# Designing a nanobody against bacterial aspartate 1-decarboxylase

The target, aspartate 1-decarboxylase: MRWVLRSKIHRATVTEANLHYVGSITIDAALIERVGLWRGERVLVVSNATGVRLETYVIPGARDSGVVCMNGAAAHLIRTGEQIIVMGFELTDTPLEPRVILVDEQNKFVQDLNESNMPRQANEERGEPDQFGG

The starting nanobody: AVQLQASGGGFVQPGGSLRLSCAASGFTDDEFTMGWFRQAPGKEREFVSSISWVKGFKNYADSVKGRFTISRDNSKNTVYLQMNSLRAEDTATYYCAKRGPDNYYPGYAYWGQGTQVTVSS

Co-folded model of the target and the binder:
């Protein structure tokens, strides 16, 4: 069995960081449902601002609010306004296609980002610079 | 104790405007989010808008984006919701709410009494 990426939220913005809350990450319920995360699920959180990595668990926040809140000790490491990546993993014997989404600066869904939907880079021809595959 | 007083509701015709206010007191935390929620009879309470206190990060439900504007006045500890281009579906009780701290549980821990908004032709 192998640990593989199952769920990912790209470029979320931390809307609140609070030391007084129970250690967790609060994420808008619409987002966790879209990527297939569960209440209480262990996630890896990475800050694009600092490179900090931490593990915590998910609490659903108000649907469509865009909330992403670092709760408890995690608030020492990742602060309000930082851009983060949230990842969930699965232990499996079979390959799976992860559910990956991009969000905007208000943490609203923008698009799915999976291998079947991502633009492919064009293979370069001799003498041709990089170009996007269409 | 945290107290939230919502006001500014009323009756308005479609296309009209209202401004809701929420005065907050009794809090000591320096980073939090204030939000507006609404509930129509027979429906679940739904998110309308939020503003973070320090950074001023704003968010809106899709159904109100472009029509509603949230703002704050930190000197008065007050959050406002300017509601323009009102529609019948905006009819609801509007609640202001504040996220914690509340004994370890993250979320909107404090709620005002609500103010009624009625949009009818």

Residues are numbered sequentially along each chain, not by an antibody scheme, and belong to the nanobody unless marked as the target's. Every structure here was predicted, and every binding outcome was computed from those structures rather than measured.

The site spanned strands and loops of the target, and all three of the nanobody's binding loops (CDRs) reached it. Thr33 and Arg99 met the acidic target Glu16, while Glu31 and Lys55 met target Thr80. CDR3 ran along the target loop from His20 to Val22, and framework residues Phe37 and Phe47 rested against the target loop from Ala62 to Ser65.

Step 1. When Phe57→Asn/Tyr104→Val was introduced, predicted binding became far looser than at the start. In CDR2, Phe57 had rested on target Thr15; in CDR3, Tyr104 had lain against target Val22, with their backbones hydrogen-bonded. The variant could not be placed reliably on the target. Removing two aromatic rings may have cost too much packing, but neither replacement could be blamed alone.

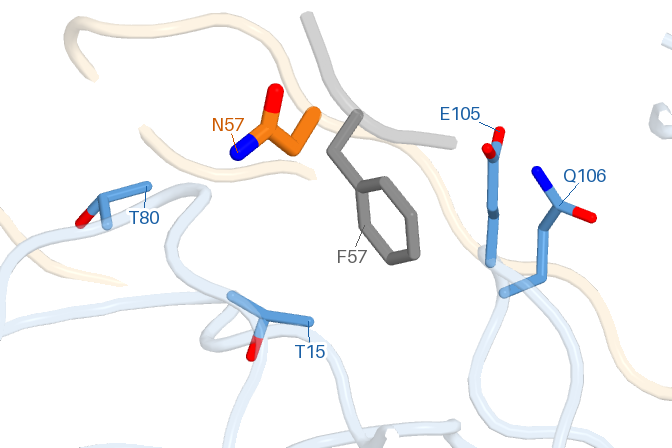
Phe57→Asn near target Thr15 and Thr80, with the old side chain in gray, the new one in orange and target residues in blue. Only one of the repeated predictions is pictured each time, with dashes for its possible hydrogen bonds; the text goes by what most predictions agree on, which may be fewer bonds.

Step 2. Under Asn59→His, predicted affinity moved sharply downward, and the starting design stayed in place. This CDR2 asparagine had sat against target Ser65 and hydrogen-bonded to its backbone. Histidine can also form hydrogen bonds, but its bulkier ring probably could not match the amide's geometry.

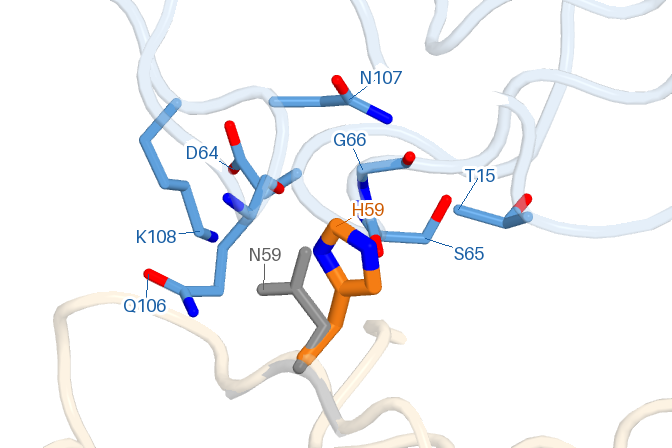
Asn59→His, laid onto the earlier design's pose, near target Ser65 and Gln106.

Step 3. Scoring Ser52→Gly suggested better binding to the target, and the variant became the best design so far. Ser52, in CDR2, had only grazed target Thr15. Glycine made no consistent contact, and Phe57 lost its packing against that same threonine, so the contacts did not explain the gain.

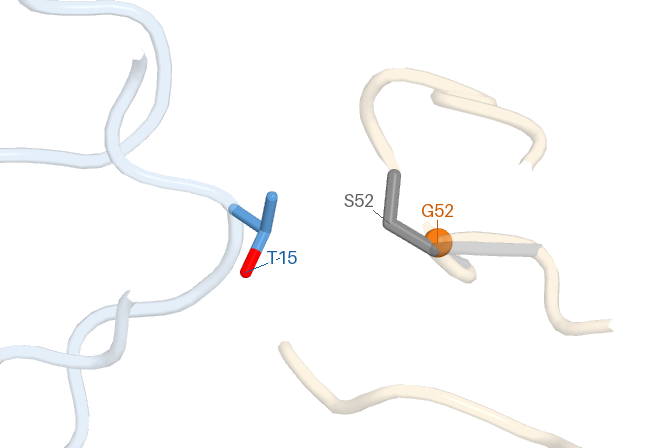
Ser52→Gly beside target Thr15.

Step 4. With Pro106→Ile added to the Gly52 design, modelled binding was looser, so proline stayed. This CDR3 residue had nestled against target Tyr21, Ile59 and Asn71, whereas the variant had no dependable placement. Isoleucine is also nonpolar, which suggested that proline's compact shape or its restraint of the backbone mattered.

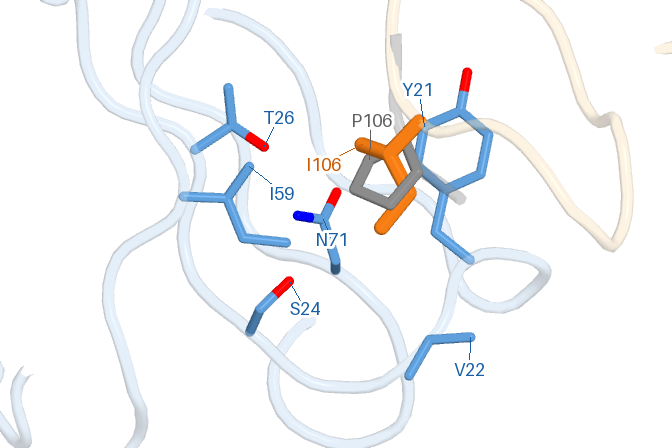
Pro106→Ile among target Tyr21, Ile59 and Asn71.

Step 5. Under Glu31→Asp/Pro106→Gly, computed affinity fell far below that of the best design so far. Glu31, in CDR1, had hydrogen-bonded to target Thr80, and Pro106 had covered the patch around target Tyr21. A shorter acid, a more flexible CDR3 with less packing surface, or both could have been responsible.

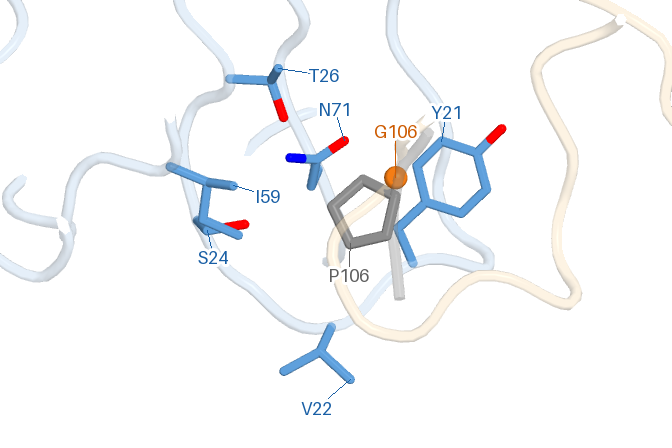
Pro106→Gly with target Tyr21, Ile59 and Asn71.

Step 6. Scoring Glu31→Asp alone suggested much poorer binding. Aspartate kept the negative charge but was one methylene shorter, so it may have failed to reach target Thr80. Because this replacement was enough for a large loss, the previous step revealed little about glycine at position 106.

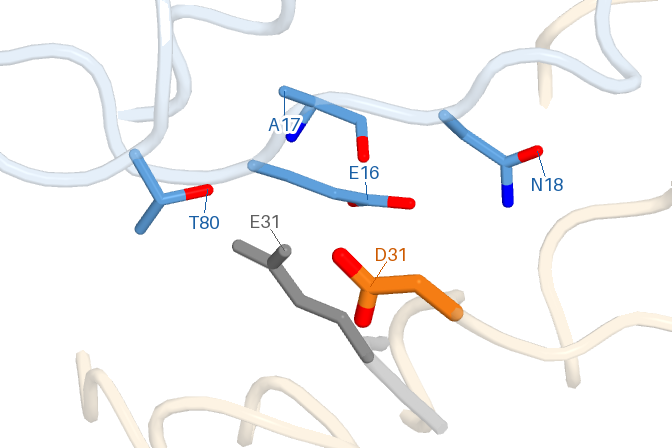
Glu31→Asp near target Glu16, Ala17, Asn18 and Thr80.

Step 7. Introducing Thr33→Arg gave far looser predicted binding. Thr33, in CDR1, had hydrogen-bonded to target Glu16 through both its backbone and its side chain. A positive charge can suit a nearby acid, but Arg99 already paired with this one, and a long arginine probably did not fit where threonine had sat.

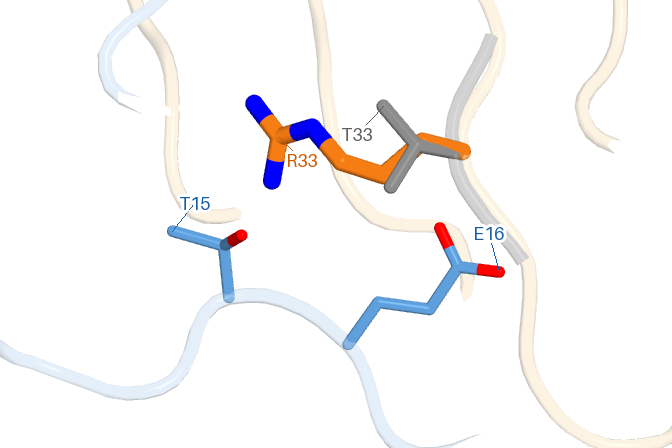
Thr33→Arg, superimposed on the earlier design's pose, beside target Thr15 and Glu16.

Step 8. Under Glu31→Thr, expected affinity dropped steeply. Threonine offered a hydroxyl for the hydrogen bond to target Thr80, but on a short, uncharged side chain, and no credible bound arrangement emerged. Taken with the aspartate result, this suggested that position 31 needed reach as well as polarity.

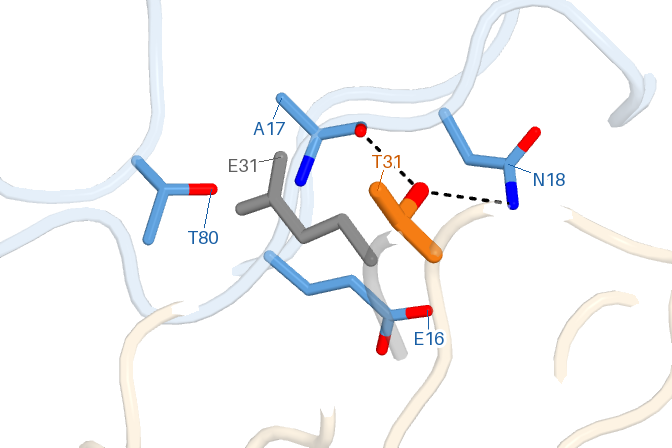
Glu31→Thr with target Glu16, Ala17, Asn18 and Thr80.

Step 9. Scoring Glu31→Gln/Lys55→Arg pointed to far poorer binding, leaving the Gly52 design ahead. Both original residues had met target Thr80, Glu31 by a hydrogen bond and Lys55, in CDR2, by packing. Glutamine kept the length without the charge, while arginine kept the charge with a broader tip. Either difference could have disturbed this shared spot.

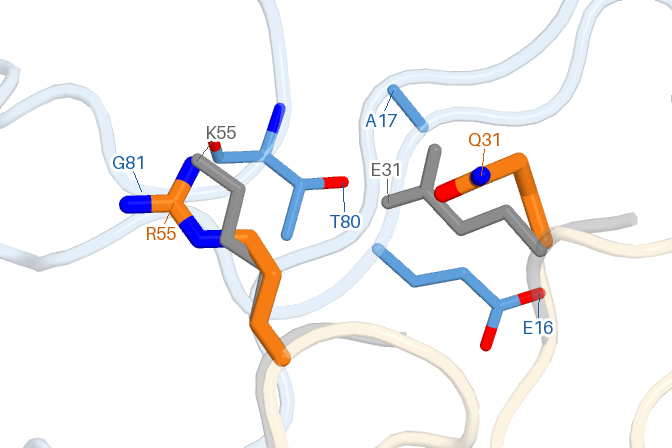
Glu31→Gln/Lys55→Arg, laid onto the earlier design's pose, near target Glu16, Thr80 and Gly81.

Step 10. When Phe57→Leu/Asp102→Ser was introduced, predicted binding tightened, and both replacements joined Gly52 in the best design so far. Phe57 had by then been lying against target Thr80 and Gly81; leucine only brushed these and target Val14 and Thr15. Position 102, in CDR3, held no stable contact before or after. The contacts left the gain unexplained, and neither replacement could be credited alone.

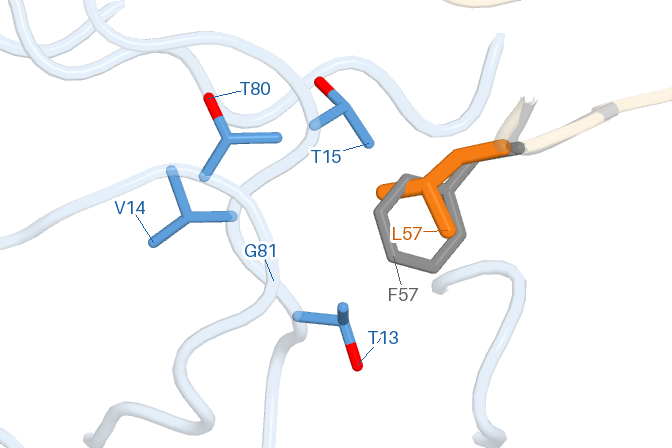
Phe57→Leu near target Val14, Thr15, Thr80 and Gly81.

Step 11. Under Ser50→Gly, modelled affinity moved far downward. Ser50, in CDR2, had made only glancing contact with target Ser65, too little to explain such a loss. The serine may have supported the nanobody's local shape in a way that flexible glycine could not.

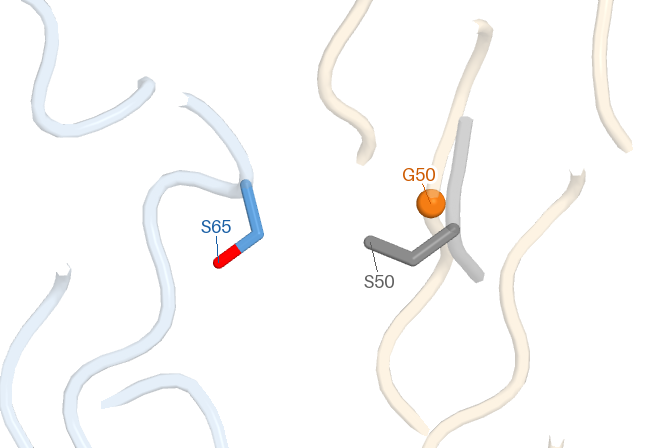
Ser50→Gly beside target Ser65.

Step 12. Scoring Tyr105→Ser suggested poorer binding, so tyrosine was retained. Its ring, in CDR3, had covered the nonpolar target residues Val22 and Ile59. Serine made no lasting contact, and neighbouring Tyr104 lost its backbone hydrogen bond with target Val22. The ring therefore seemed to help seat this stretch of the loop.

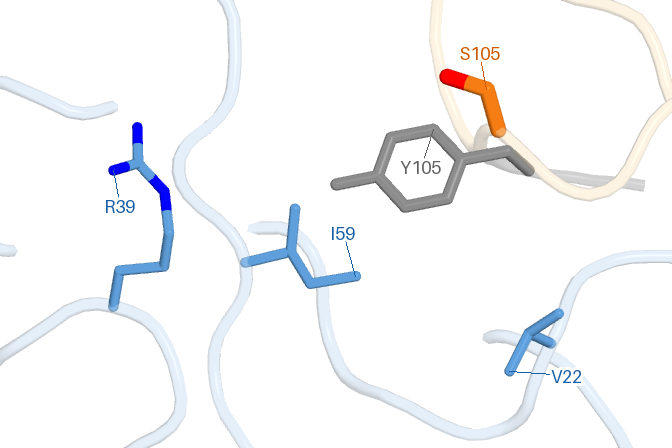
Tyr105→Ser with target Val22, Arg39 and Ile59.

Step 13. With Tyr104→Asp, computed binding was looser than in the best design so far. Tyr104 had leaned on target Tyr21 and Val22 and paired backbones with the latter, while aspartate kept no regular contact. Aspartate has the same backbone groups, so the ring's packing probably helped hold them in position.

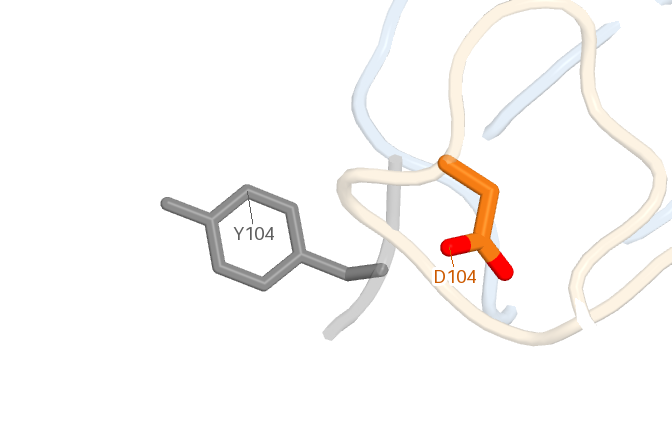
Tyr104→Asp, with the old binder laid onto the new pose and no target residue close enough to be drawn.

Step 14. Under Ser50→Glu, predicted affinity fell heavily. Where serine had lightly touched target Ser65, a long, charged side chain may have crowded the interface, though the variant's placement was too uncertain to tell. With glycine also disfavored, the position appeared to suit a small polar side chain.

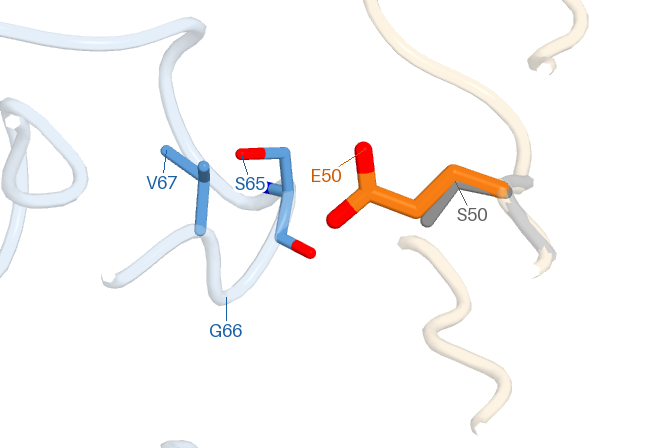
Ser50→Glu, superimposed on the earlier design's pose, near target Ser65, Gly66 and Val67.

Step 15. Scoring Arg99→Leu suggested much poorer binding, and arginine stayed. From CDR3, it had formed a salt bridge with target Glu16 and pressed against target Cys69. Leucine, shorter and uncharged, could not supply that bridge and probably left the acid without its partner.

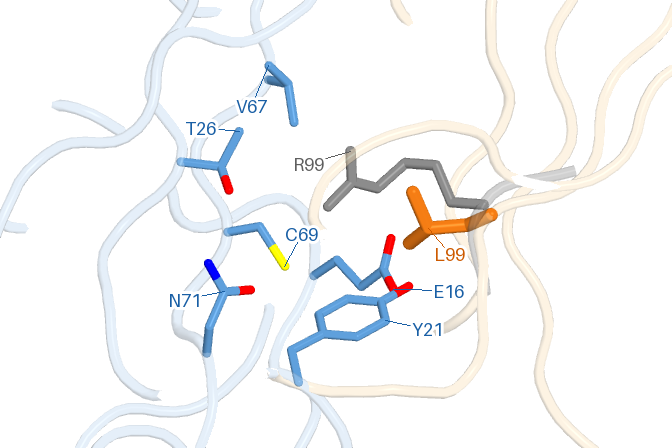
Arg99→Leu, laid onto the earlier design's pose, near target Glu16, Tyr21 and Cys69.

Step 16. Introducing Gly52→Asn gave tighter predicted binding, and the replacement was kept. Where glycine had offered no consistent contact, asparagine hydrogen-bonded to the backbone of target Thr15. Glu31 also gained a hydrogen bond to the backbone of target Ala17, and Leu57 settled against target Thr80, although Lys55 lost a hydrogen bond to that residue's backbone. The amide probably reached a backbone group that glycine and serine could not readily engage.

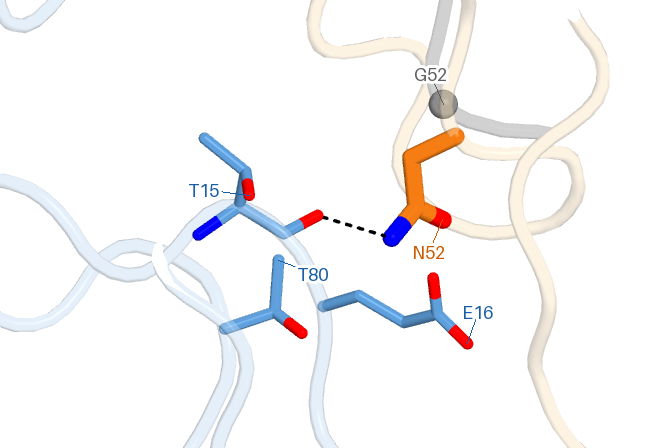
Gly52→Asn with target Thr15, Glu16 and Thr80.

The best design overall carried Ser52→Asn/Phe57→Leu/Asp102→Ser. It was predicted to bind far better than the start, with a confidently modelled interface.

Its sequence: AVQLQASGGGFVQPGGSLRLSCAASGFTDDEFTMGWFRQAPGKEREFVSSINWVKGLKNYADSVKGRFTISRDNSKNTVYLQMNSLRAEDTATYYCAKRGPSNYYPGYAYWGQGTQVTVSS

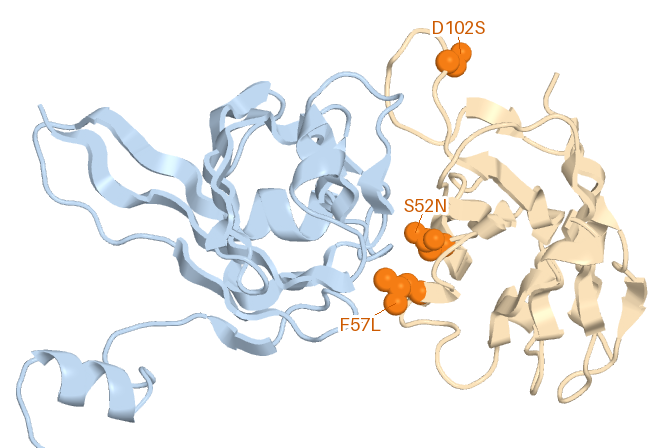
The whole final complex, with the target in pale blue, the nanobody in pale orange and the side chains that differ from the start as orange spheres.

Against this target, the predictions favored polar side chains of well-matched length. Target Glu16 was best served by a positive Arg99 and a small, hydroxyl-bearing Thr33. A full-length glutamate at 31 reached target Thr80 and Ala17, and asparagines at 52 and 59 bonded to the target's backbone. In CDR3, aromatic rings at 104 and 105 and proline at 106 suited the surface around target Tyr21, Val22 and Ile59. Leu57 and Ser102 were favored as a pair, while the framework contacts, including Phe37, Phe47 and a salt bridge from Asp62 to target Lys108, went untested.

The predictions argued against shortening Glu31, putting bulky residues at 33 or 59, making position 99 nonpolar, or giving up the rings at 104 to 106. They also favored keeping the small serine at 50, however slight its contact with the target looked.